The target is S-adenosylmethionine tRNA ribosyltransferase from Bacteroidota.

Target sequence: MQHYEEIATTILSTATHRGAEKSTCPSEIARMLFPDNWRNHMQDVREVATDLHKKGSVVITQKGVPVDVEHMKGPVRIKISKIN

Starting nanobody: QVQLQESGGGLVQPGSSLRLSCAASGFTFELTLMHWVRQAPGKGPEWVSIISLLGGITNYATSVKGRFSISRDNPSKTLYLQMNSLRPEDSAVYYCARAGLDPEEAIDPFGRDYRGQGTQVTVSS

The predicted pose of the binder on its target:
Amino acid sequence: MQHYEEIATTILSTATHRGAEKSTCPSEIARMLFPDNWRNHMQDVREVATDLHKKGSVVITQKGVPVDVEHMKGPVRIKISKIN
Amino acid sequence: QVQLQESGGGLVQPGSSLRLSCAASGFTFELTLMHWVRQAPGKGPEWVSIISLLGGITNYATSVKGRFSISRDNPSKTLYLQMNSLRPEDSAVYYCARAGLDPEEAIDPFGRDYRGQGTQVTVSS
Repeated sequence: MQHYEEIATTILSTATHRGAEKSTCPSEIARMLFPDNWRNHMQDVREVATDLHKKGSVVITQKGVPVDVEHMKGPVRIKISKIN
Repeated sequence: QVQLQESGGGLVQPGSSLRLSCAASGFTFELTLMHWVRQAPGKGPEWVSIISLLGGITNYATSVKGRFSISRDNPSKTLYLQMNSLRPEDSAVYYCARAGLDPEEAIDPFGRDYRGQGTQVTVSS
């Protein structure tokens, strides 16, 4: 995927800055990196977040609970994993 | 303490080039989205360009696209703006600024903490 490392580094940096008790979201990341056309990059950001989740680096939640990333729909939050 | 120091401005003729530098300290530069803004006399601040953490994603205001190039050197904690084909309307004080760290201010490129005195660019027709 185009921009994987930039997106992954930005997700990890933002989530780490916020700490384990706060979160970010895909739209924030997309707006930071692609301010002119951020909606066109939302799927890429969600895919990178899912990959980081599968590797144990972040936790993806909806309404405060971990989501099934294979079937996630709608708005999600991204938090740094406390173990990493 | 966060410090940003811009340099490289000057008085030039139309069509000239200038390279601006921004020396950064007091924060983790390589983990910070950076941008350039400018302010001409009697006008509000204008966003110019943004660069991602690794330098692989750049974006420009329509007024400068194709003429300006943003870059960064993370080991030396320095941000650059190469300005080519300068025009009188590019005359302004140029500031570098941090972006993207604070959620309530992450969307507004002018709500970021831009520090330092800026560097004056004057393009005289």

All structures and binding effects described here are computed predictions, with no experimental measurement behind them.

Round 1 makes the mutation I57->L in CDR2 (numbered sequentially along the chain), and the variant ranks lower than the starting design, which remains the template. I57 rests against target H3, E6, L33 and F34, whereas leucine yields no reliable bound arrangement. Since the two side chains are isomers, shape probably matters here beyond hydrophobicity.

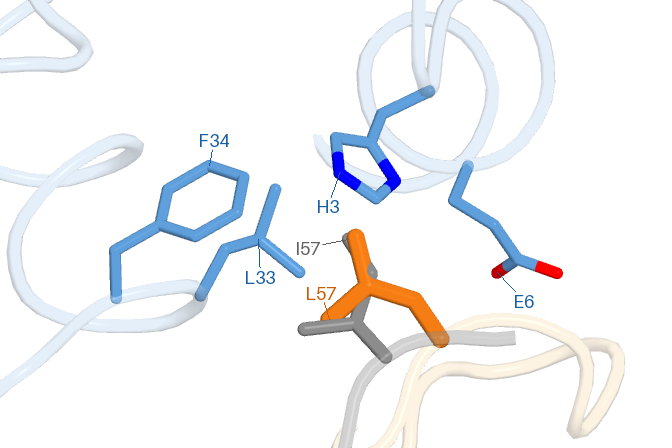
I57->L with target H3, E6, L33 and F34, showing the old side chain in gray, the new one in orange and target residues in blue. In every panel, a dashed line is a polar contact in that particular model; the discussion ignores those that don't recur across predictions.

In round 2, N59->L in CDR2 is predicted to weaken binding. N59 hydrogen-bonds to the backbone of target L33 and lies against target P35. Leucine's side chain cannot form that bond, which may be why the variant's placement is uncertain.

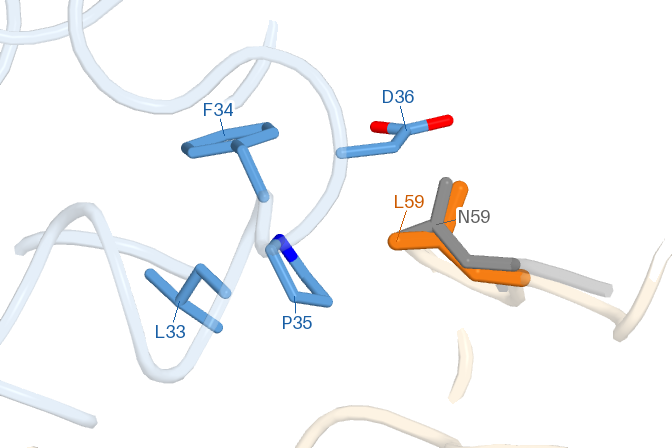
N59->L beside target L33, F34, P35 and D36.

Round 3 tests L54->V in CDR2, and predicted binding is much weaker. L54 leans on target E5 and E6 while its backbone hydrogen-bonds to E6. No dependable complex emerges with valine, which may be too short to cover the aliphatic stems of these glutamates.

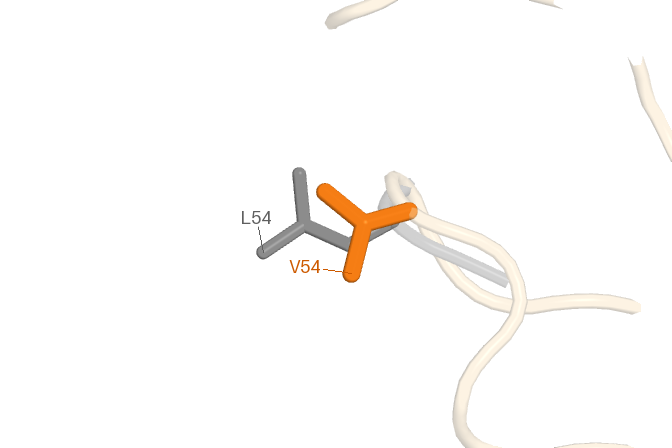
L54->V, with the old binder superimposed on the new pose.

The CDR2 mutation S52->K, in round 4, ranks far lower. S52 hydrogen-bonds to target E6. Although lysine complements the glutamate's charge, the variant finds no convincing position, suggesting that there is room only for a short donor.

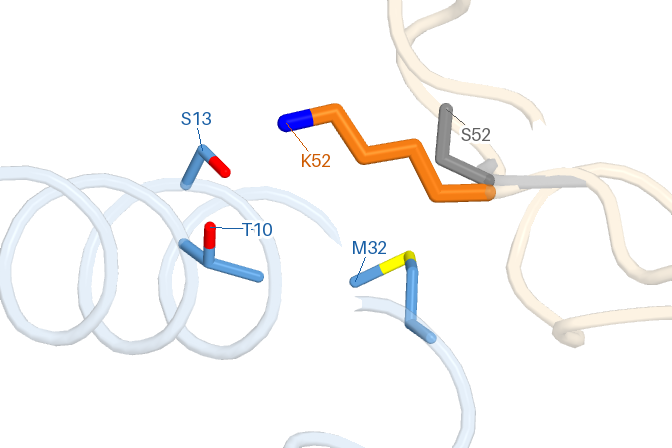
S52->K with target T10, S13 and M32, the old binder overlaid on the new pose.

For G55->R in CDR2, tried in round 5, the predicted effect is strongly negative. G55 binds target E6 through a backbone hydrogen bond, and the arginine variant cannot be placed reliably. The loop may need glycine's small size or conformational freedom.

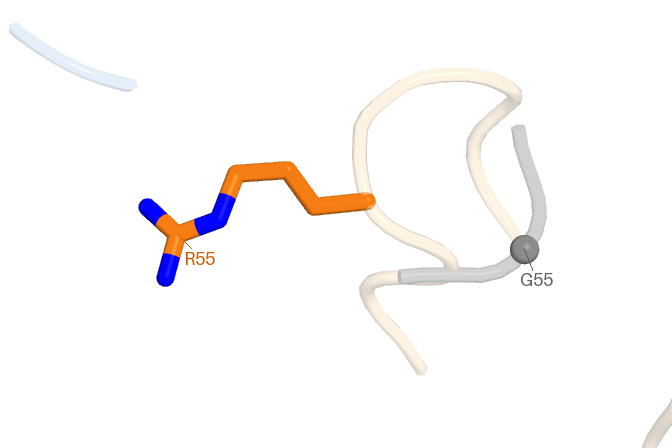
G55->R, with the old binder laid over the new pose.

Round 6 introduces T32->Y in CDR1, and the variant is predicted to bind far better. T32 has no persistent contact with the target, while the tyrosine just grazes target H17. So light a touch hardly explains the gain, though the ring might also help to organize the neighboring loops. This variant becomes the template.

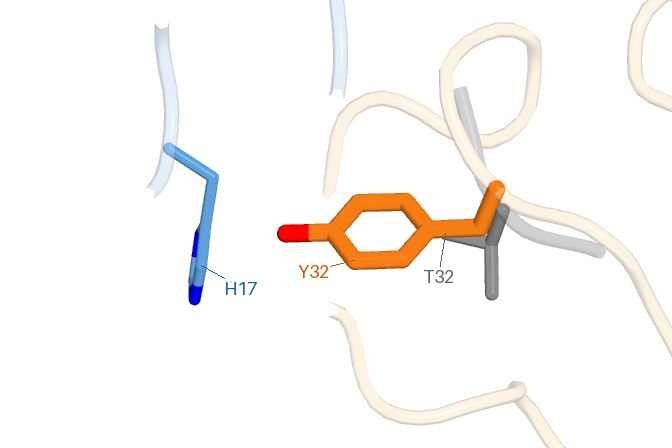
T32->Y beside target H17.

In round 7, P103->Y in CDR3 leaves the ranking essentially unchanged. The template's proline brushes target R18 and E28, and tyrosine brushes only R18. The variant also loses the salt bridges from binder D102 and E104 to target K22 and the hydrogen bond from binder E105 to target H17. The contacts do not explain why these losses cost so little. The template keeps P103.

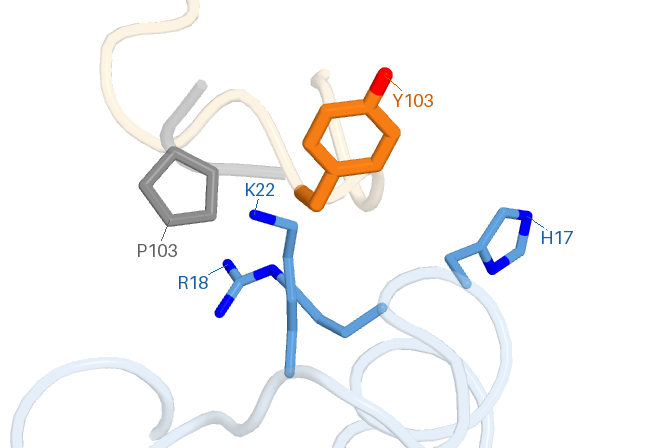
P103->Y with target H17, R18 and K22, the old binder superimposed on the new pose.

Round 8 tries L54->T in CDR2, which ranks far lower than the template. Threonine keeps the packing and backbone bond to target E6 and adds another hydrogen bond to it, but gives up target E5. Binder G55 also loses its bond to E6, and framework K65 its salt bridge to target D36. As with valine, a short, beta-branched side chain seems a poor substitute for leucine.

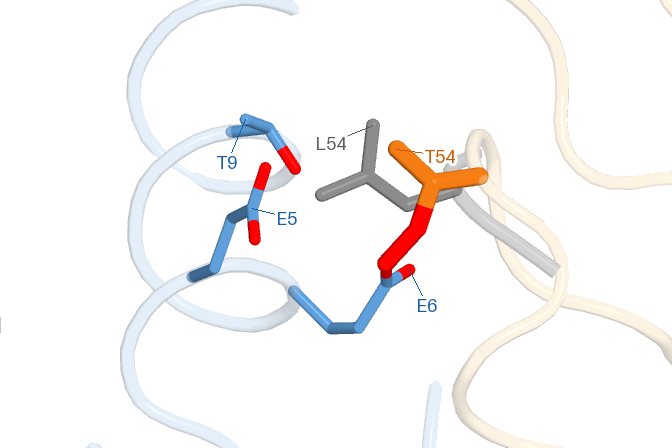
L54->T with target E5, E6 and T9.

Round 9 repeats I57->L, now on the template carrying Y32, and predicted binding is much weaker. Leucine meets the same target residues as isoleucine, H3, E6, L33 and F34, but binder N59 no longer bonds to the backbone of target L33. Moving the side-chain branch may disturb the fit of this nearby residue.

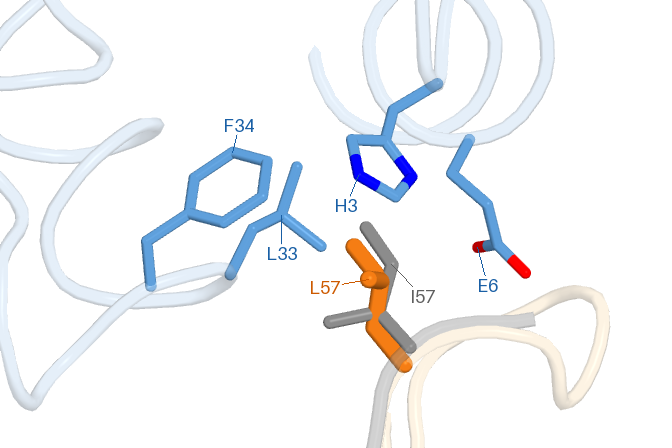
I57->L among target H3, E6, L33 and F34.

The predicted effect of G56->Y in CDR2, in round 10, is about neutral. The backbone hydrogen bond to target E6 survives, so this position appears to have room for a ring. Binder S52 gains packing against E6 and binder L53 a backbone bond to it, while the salt bridge from binder K65 to target D36 disappears. The mutation is not carried forward.

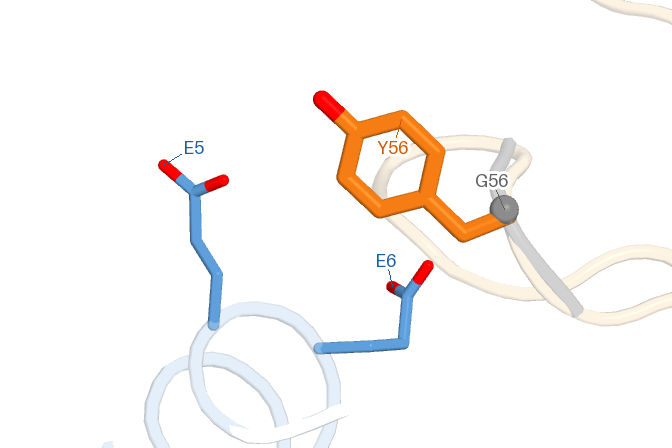
G56->Y beside target E5 and E6.

In round 11, S52->R in CDR2 is predicted to weaken binding greatly. The serine that bonds to target E6 is replaced, and no trustworthy pose results. Arginine thus behaves like lysine, supporting the inference that a favorable charge cannot compensate for excess length here.

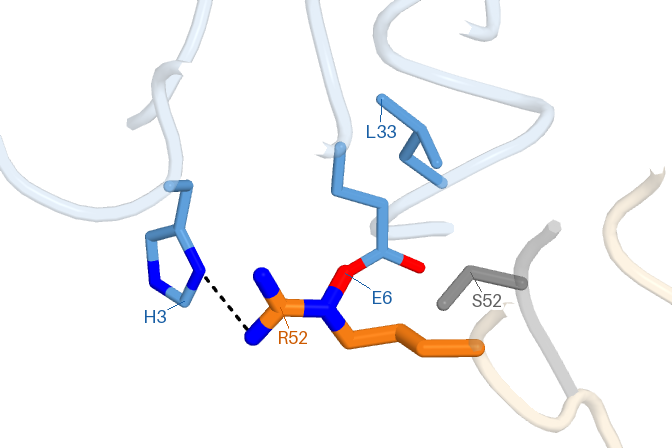
S52->R with target H3, E6 and L33.

With L54->H in CDR2, the variant of round 12 is predicted to bind far worse. Leucine's contacts with target E5 and E6 give way to an ill-defined complex. Taken with valine and threonine, the polar ring suggests that this helical surface prefers leucine's combination of reach and aliphatic character.

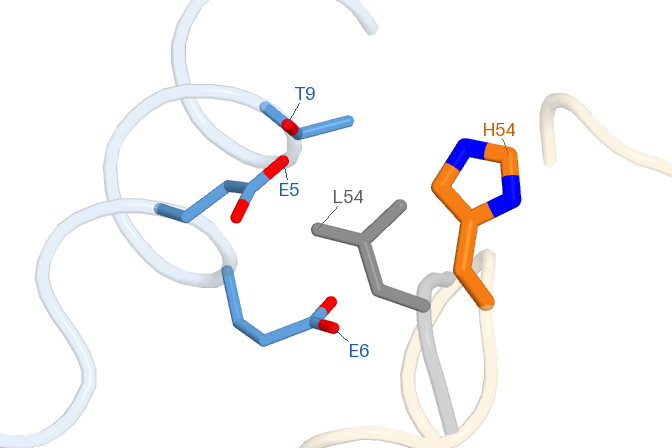
L54->H near target E5, E6 and T9.

Round 13 makes N59->I in CDR2, and the predicted effect is strongly negative. Isoleucine still sits against target P35 but cannot bond to the backbone of target L33, and binder K65 loses its bridge to target D36. That bridge also vanishes in round 10 without a net penalty, so the missing amide, common to both mutations at position 59, is the likelier cause.

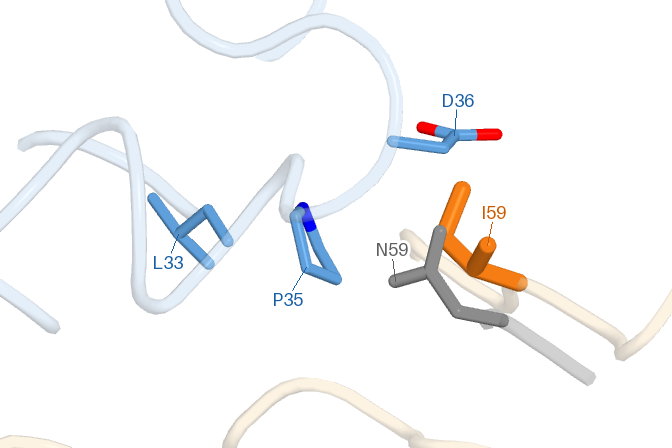
N59->I with target L33, P35 and D36.

The mutation of round 14, L31->D in CDR1, ranks far lower. L31 hydrogen-bonds to target S13 through its backbone, which aspartate could in principle also do, yet the variant has no well-defined placement. The contact alone gives no reason, though the new charge or the loss of hydrophobic bulk may unsettle the loop.

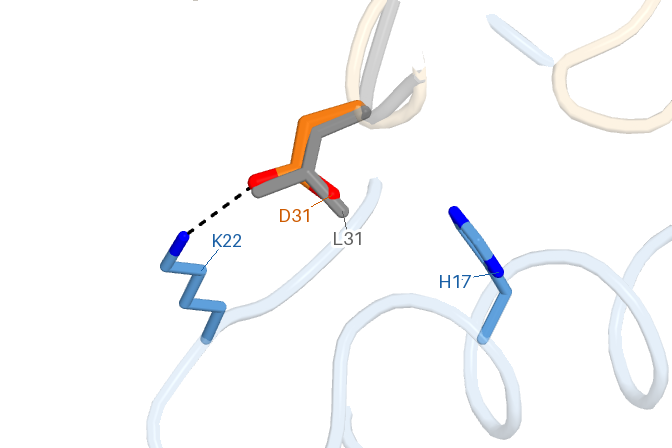
L31->D with target H17 and K22, the old binder overlaid on the new pose.

In round 15, G100->A in CDR3 is predicted to strengthen binding. Neither residue makes lasting contact with the target, so any explanation is indirect. Alanine restricts the backbone more than glycine does and may steady the stretch of CDR3 that faces target H17, R18 and K22. A100 joins Y32 in the template.

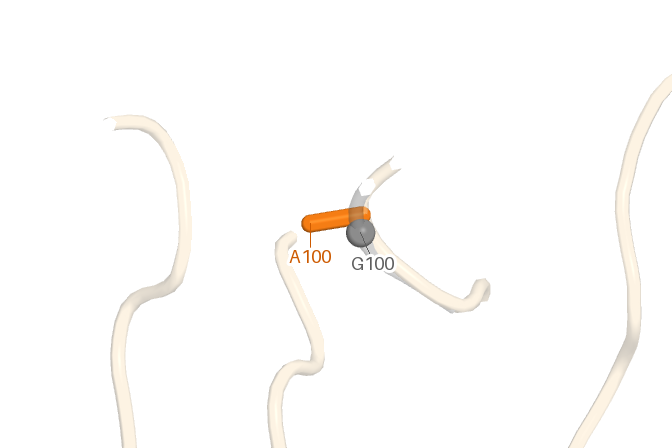
A close view of G100->A.

Round 16 tests L33->Y in the binder's CDR1, and predicted binding is far weaker. The leucine makes a hydrophobic contact with target M32, whereas the tyrosine variant cannot be positioned with confidence. A larger, rigid ring may crowd the methionine.

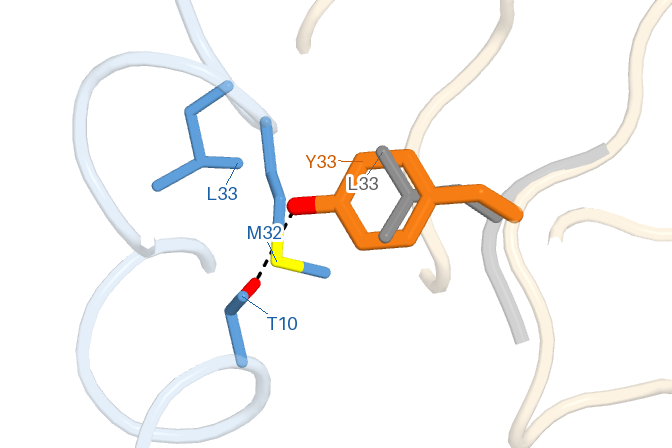
Binder L33->Y with target T10, M32 and L33.

The best design of the series carries T32->Y and G100->A, ranks far higher than the start and has a confidently predicted interface.

Final sequence: QVQLQESGGGLVQPGSSLRLSCAASGFTFELYLMHWVRQAPGKGPEWVSIISLLGGITNYATSVKGRFSISRDNPSKTLYLQMNSLRPEDSAVYYCARAALDPEEAIDPFGRDYRGQGTQVTVSS

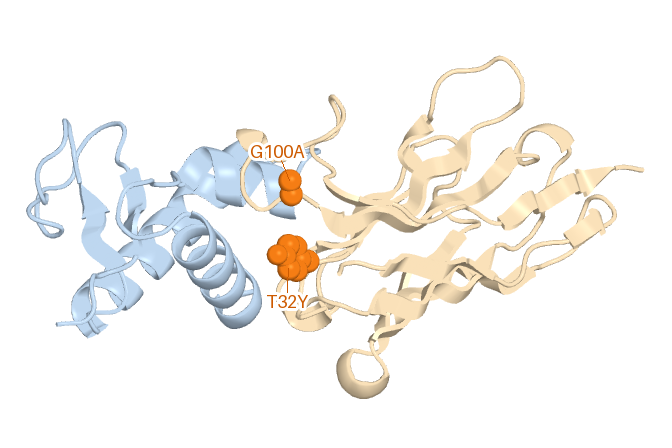
The whole final complex, with the target in pale blue, the binder in pale orange and the side chains of Y32 and A100 as orange spheres.

The predictions favor a binder whose CDR2 surrounds target E6 with hydrogen bonds, from a small serine at 52 and the backbones of residues 54 to 56. Leucine is preferred at 54 and glycine at 55, while 56 tolerates tyrosine. Alongside, binder L53 covers target T9, isoleucine at 57 fits against target H3, E6, L33 and F34, and the amide of N59 reaches the target backbone. In CDR1, the predictions favor leucine at 31, whose backbone bonds to target S13, and leucine at 33 against target M32.

CDR3 meets a more basic patch, with L101 engaging target H17 and R18, acidic D102 and E104 pairing with target K22, and E105 bonding to target H17. Framework K65 pairs with target D36, although the salt bridges appear more dispensable than the CDR2 contacts. Tyrosine at 32 and alanine at 100 are favored despite little or no direct contact. The predictions argue against long basic side chains at 52 or 55, valine, threonine or histidine at 54, leucine at 57, aliphatic residues at 59, aspartate at 31 and tyrosine at 33.